Biochemist: The target is a lipoyl-binding domain-containing protein from the Terrabacteria group.

Target sequence: MTEIIVPSLGMSGMDVTITAWFKEEGDAVEKGEPLFEITTEKLNQEIESPESGVLKKICKKEGDTAAVGELIAIIE

Starting binder: SEEERAEAAREAREIKGRLEELGRLIEEHGLEELEHASFMIRALIPYTERSIRKASAEKLVAAVERLRRMAGQIREAVEEAIRAQ

Backbone model:
Amino acid sequence: MTEIIVPSLGMSGMDVTITAWFKEEGDAVEKGEPLFEITTEKLNQEIESPESGVLKKICKKEGDTAAVGELIAIIE
Amino acid sequence: SEEERAEAAREAREIKGRLEELGRLIEEHGLEELEHASFMIRALIPYTERSIRKASAEKLVAAVERLRRMAGQIREAVEEAIRAQ
């Protein structure tokens, strides 16, 4: 079980917005494969899967905001 | 509207075609340094297909804007990599 969390951006605790999911619950994913996009006022970034597995649960949907360290999804 | 959705779907299909061609160019030129771009293309093609099938007009328009930006970024990376060979 691998938890996908909001990554540290090396700065103050800016919230991010999930702007798109490229995968759906139940999809197989590979290590390094992009899963979703986050954005702030200053950047857009695609977040890649840290492990291969199945995208079991999406905890933050498109349009949701999340703070650094919050759980976004679970891979098994 | 139905008309807005149809136009967005057409644009999405065009961008999907460009992504497919960019993927082919990466493979054809052996651009192994572009592994990230290859993963992005493999993710964006089914995302585009699902958006065309399922998204509301509003969501499909937003998806097209995202796809246009991302495909442009990938194209630039591919062109630079080919130029560097």

All structures and outcomes here are computed rather than measured.

What does the first trial, Y47A, do?

Structural biologist: The binder's Y47 rests against the target's F22. With alanine, the modelled interface deteriorates sharply, and no reliable binding arrangement emerges. A methyl group probably cannot replace the contact between two aromatic rings.

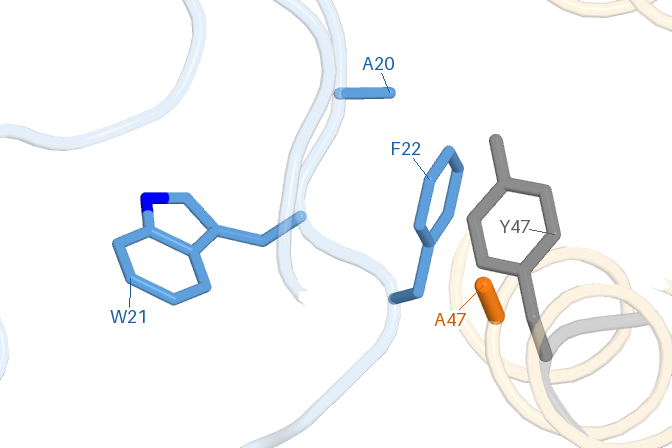
Y47A near the target's A20, W21 and F22, with the old side chain gray, the new one orange and target residues blue. These views use one predicted model apiece and draw its polar contacts as dashes; only those that persist from model to model count as bonds in the text.

Biochemist: What about L44S+R50G?

Structural biologist: On the binder's second helix, L44 touches target F22, while R50 hydrogen-bonds to F22's backbone and forms a salt bridge with target E24. The modelled interface deteriorates badly, leaving the placement uncertain. Losing a hydrophobic contact, losing a charge pair or loosening the helix with glycine could each contribute.

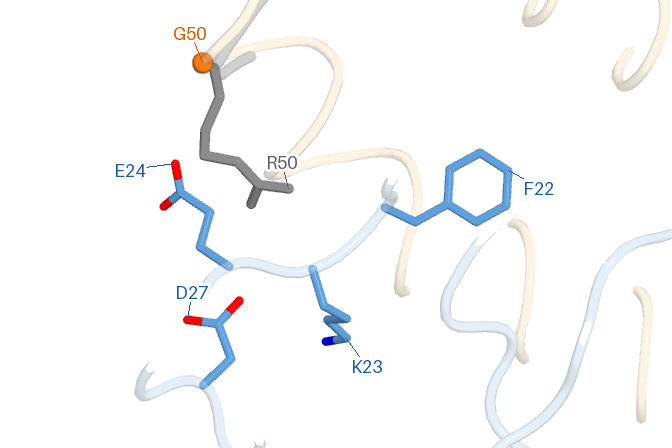
R50G, overlaid on the earlier pose, near target F22, K23, E24 and D27.

Biochemist: And R42G+R50Q?

Structural biologist: This replaces R50 again, along with binder R42, which only grazes target E30. There is a large deterioration in the modelled interface, with no dependable docking. Glutamine is shorter than arginine and uncharged, but the glycine may also matter.

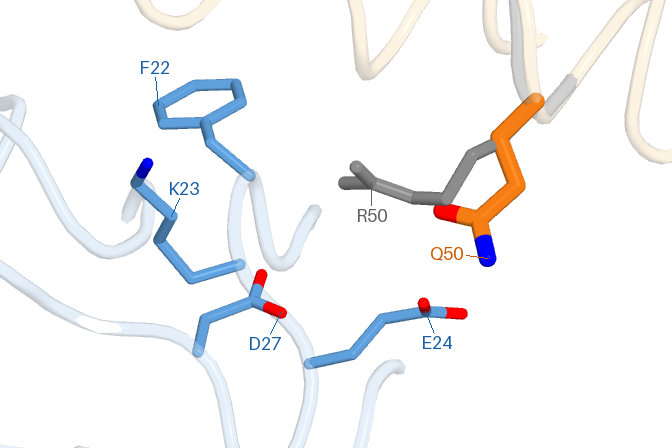
R50Q, overlaid on the earlier pose, near target F22, K23, E24 and D27.

Biochemist: How does F39W+R69S fare?

Structural biologist: Binder F39 lies across the target loop at E30, G32, E33 and P34, and R69, on the third helix, pairs with target E37. The modelled interface deteriorates severely, and the binder's position becomes unclear. Tryptophan may crowd the loop, though serine also gives up a salt bridge.

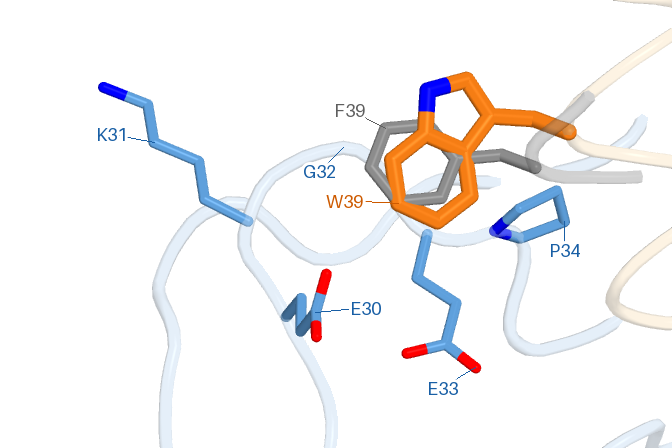
F39W beside target residues E30 to P34.

Biochemist: What happens with A43T?

Structural biologist: The binder's A43 just brushes target F22 and P34. Here the modelled interface improves, making this the best design so far. Threonine contacts both and hydrogen-bonds to target E33, while binder R66 now reaches F22. Its methyl and hydroxyl seem to suit a spot that is partly greasy and partly polar.

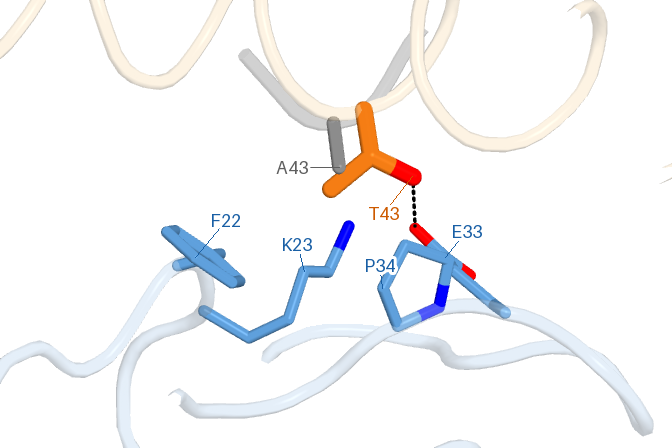
A43T among target F22, K23, E33 and P34.

Biochemist: With T43 in place, what does L44I+K59F do?

Structural biologist: Binder L44 leans on target F22, whereas K59 has no lasting target contact. The modelled interface deteriorates. I44 loses touch with F22 and F59 only skims target E62, although binder Y47 gains target W21. Isoleucine's branching may suit the spot less well, but the two effects cannot be separated.

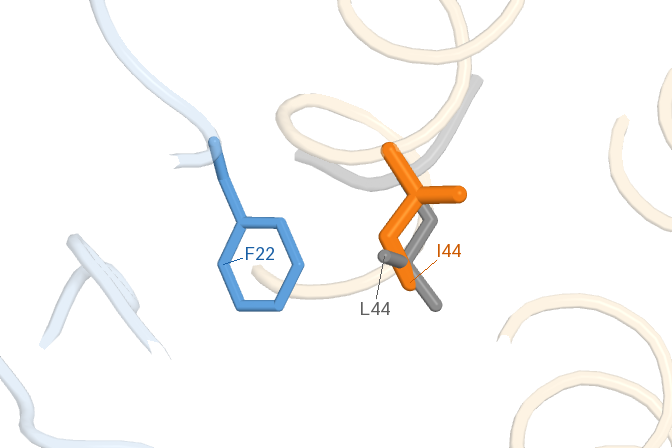
L44I beside target F22.

Biochemist: And L44F alone?

Structural biologist: It puts a ring where leucine meets target F22, and the modelled interface deteriorates. F44 keeps that contact, and binder R42 and K59 gain salt bridges to target E30 and E62. However, binder M40 loses target E46, and R66 loses T19 and A20. In this setting, the ring may nudge its neighbours away.

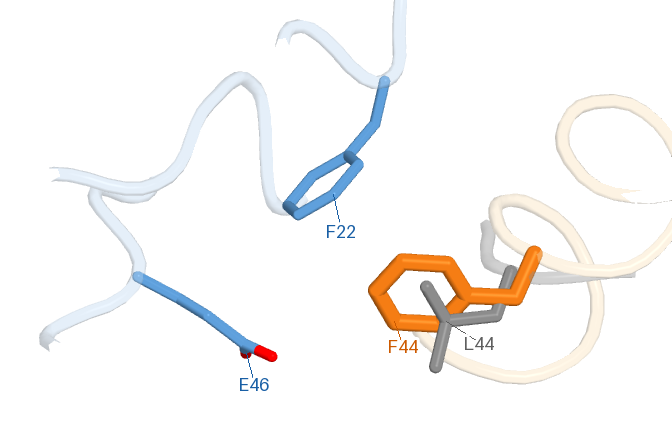
L44F near target F22 and E46.

Biochemist: What comes of M40K?

Structural biologist: The binder's M40 sits against target P34 and E46. The modelled interface deteriorates greatly, with no trustworthy arrangement. Lysine might have paired with E46, so charge alone doesn't explain this. Perhaps it covers the proline less well.

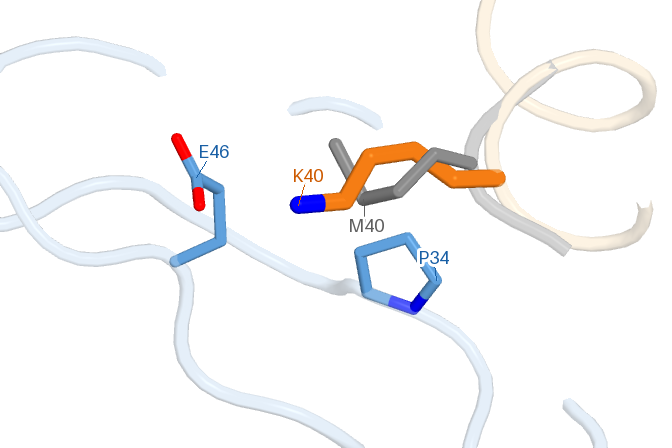
M40K, overlaid on the earlier pose, near target P34 and E46.

Biochemist: What about R66Y?

Structural biologist: Binder R66 touches target A20 and F22, hydrogen-bonds to T19's backbone and forms a salt bridge with E37. Tyrosine makes the modelled interface deteriorate steeply, and the docking is left in doubt. A stiff, neutral ring probably cannot match arginine's reach and charge.

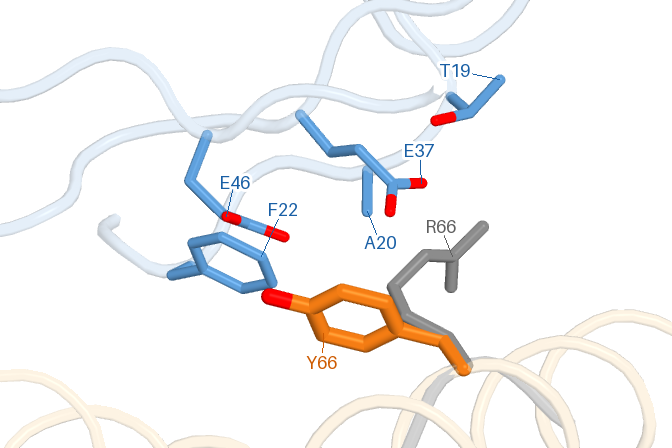
R66Y, overlaid on the earlier pose, near target T19, A20, F22, E37 and E46.

Biochemist: And H36N+R50G?

Structural biologist: Binder H36 hydrogen-bonds to target E48, and R50 holds F22's backbone and E24. The modelled interface deteriorates heavily, without a clear placement. Glycine removes R50's whole side chain and asparagine may fall short of E48, so either could be responsible.

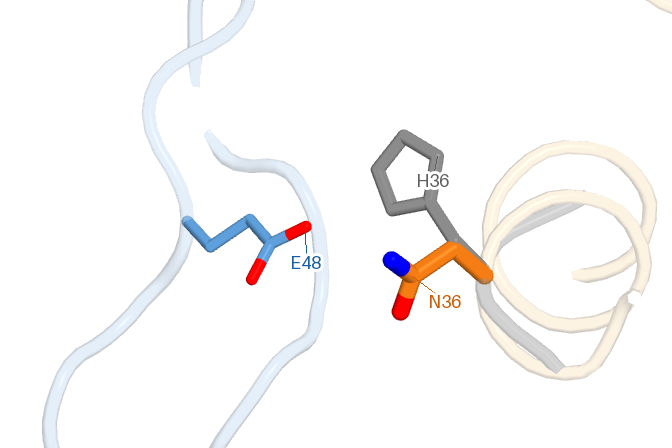
H36N, overlaid on the earlier pose, near target E48.

Biochemist: How does F39L turn out?

Structural biologist: Binder F39 covers target E30, G32, E33 and P34. With leucine the modelled interface improves greatly, and this becomes the best design so far. L39 keeps all but P34. Binder R42 and K59 gain salt bridges to target E30 and E62, and T43 presses against E33, though the T43–F22, M40–E46 and R66–T19 contacts go. A smaller side chain may let the helix settle better against the loop.

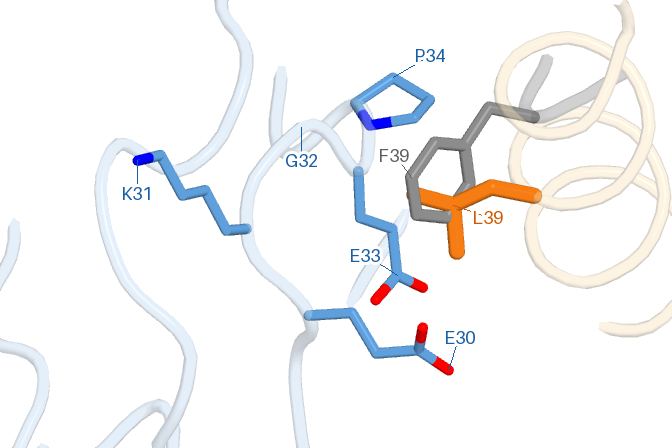
F39L beside target residues E30 to P34.

Biochemist: Building on T43 and L39, what does R50Q+K54L do?

Structural biologist: Binder R50 still grips target E24 and F22's backbone, while K54 only brushes E24. The modelled interface deteriorates by a wide margin. Q50 hydrogen-bonds to target N44 instead, and L54 has no stable partner. Binder L44 leaves F22, and R66 regains T19's backbone. Removing both positive charges near E24 probably lets the binder shift.

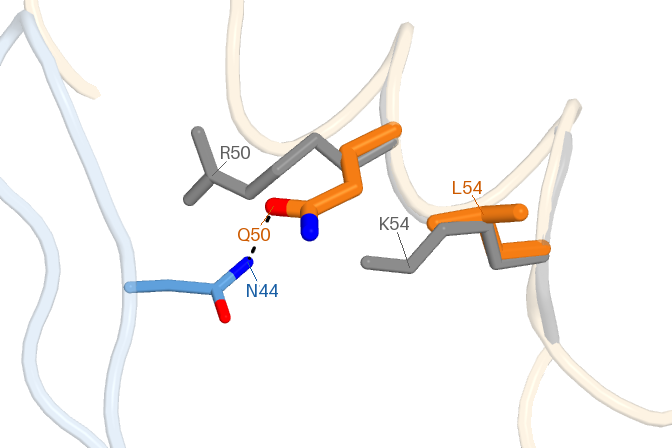
R50Q+K54L with target N44, the old binder overlaid on the new pose.

Biochemist: And A6R?

Structural biologist: A6, on the binder's first helix, makes no regular contact with the target. The modelled interface is essentially unchanged, and the change is not kept. Arginine finds no partner either, presumably because it is too far away.

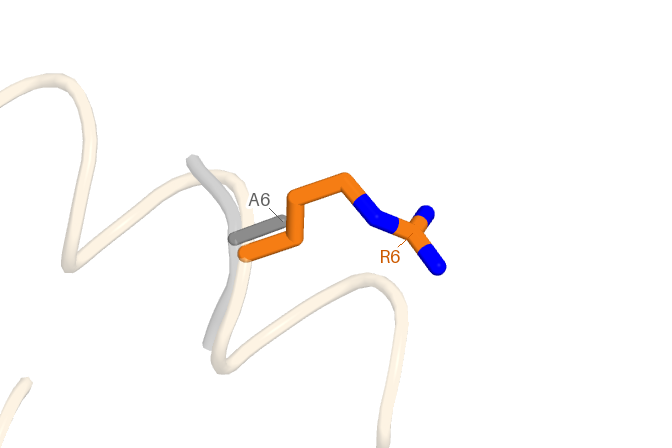
A6R, with no target residue close enough to be drawn.

Biochemist: What happens with M40R+L44F?

Structural biologist: At this stage binder M40 touches target P34, and L44 touches F22. The modelled interface improves, so the pair joins the best design so far. R40 keeps P34 and forms a salt bridge with target E46, while F44 spans F22 and P34. Binder R69 loses its bridge to E37, and R66 loses some contact with A20 and E37. Arginine's longer, flat-tipped side chain may fit where lysine did not. But M40K and L44F were each tried with F39 present, so neither new change can take the credit alone.

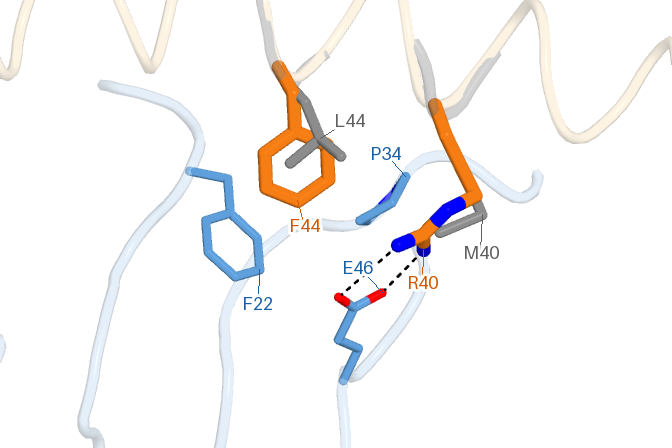
M40R+L44F with target F22, P34 and E46.

Biochemist: From there, what about H36T+Y47M?

Structural biologist: Binder H36 now hydrogen-bonds to target E48 and G32's backbone, and Y47 lies against F22. The modelled interface deteriorates drastically, and no convincing arrangement remains. Threonine may be too short for those bonds, and methionine lacks tyrosine's ring, but their shares are unknown.

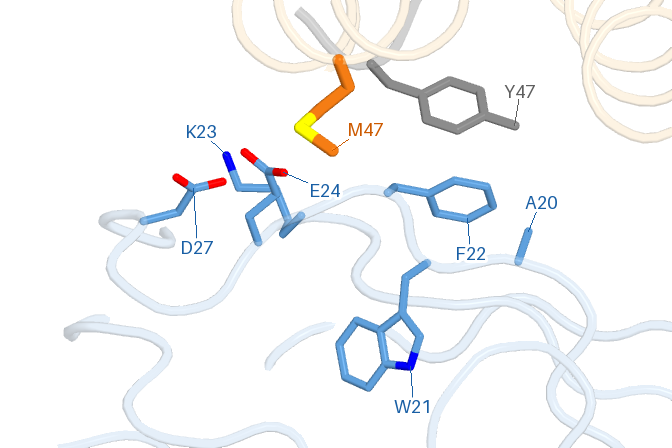
Y47M, overlaid on the earlier pose, near target A20 to E24 and D27.

Biochemist: And Y47L?

Structural biologist: This replaces only the tyrosine beside target F22. The modelled interface deteriorates sharply. Leucine still touches F22, so the contacts don't explain the size of the loss. Together with the alanine result, it suggests that tyrosine's ring or hydroxyl matters.

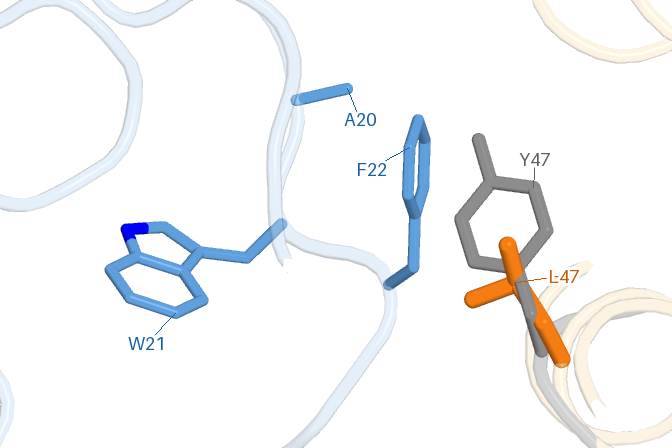
Y47L near target A20, W21 and F22.

Biochemist: Which design is best overall?

Structural biologist: The one carrying F39L+M40R+A43T+L44F. Its modelled interface is confidently placed and greatly improved over the start.

Final binder: SEEERAEAAREAREIKGRLEELGRLIEEHGLEELEHASLRIRTFIPYTERSIRKASAEKLVAAVERLRRMAGQIREAVEEAIRAQ

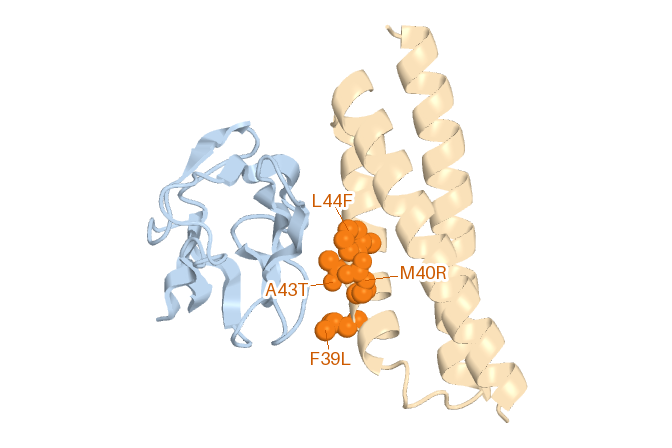
The final complex, with the target pale blue, the binder pale orange and side chains that differ from the start as orange spheres.

Biochemist: What does this target want from a binder?

Structural biologist: The predictions favor covering the target's F22 and P34 while meeting the surrounding glutamates with positive or hydrogen-bonding side chains. On the binder, that means tyrosine at 47 against F22, leucine at 39 on the E30–P34 loop, and threonine at 43 touching P34 and bonding to E33. Arginine at 40 and phenylalanine at 44 are favored as a pair, with L39 present.

Around them, binder R66 touches F22 and pairs with E37. R50 and K54 meet E24, R42 meets E30, K59 meets E62, and H36 bonds to E48 and G32. R50 also holds F22's backbone. Every variant replacing it fared much worse in the models, though always alongside another change.

The predictions argue against alanine or leucine at 47, tyrosine at 66, bulky rings at 39, lysine at 40 or phenylalanine at 44 as lone changes beside F39, and removing the positive charges that face E24.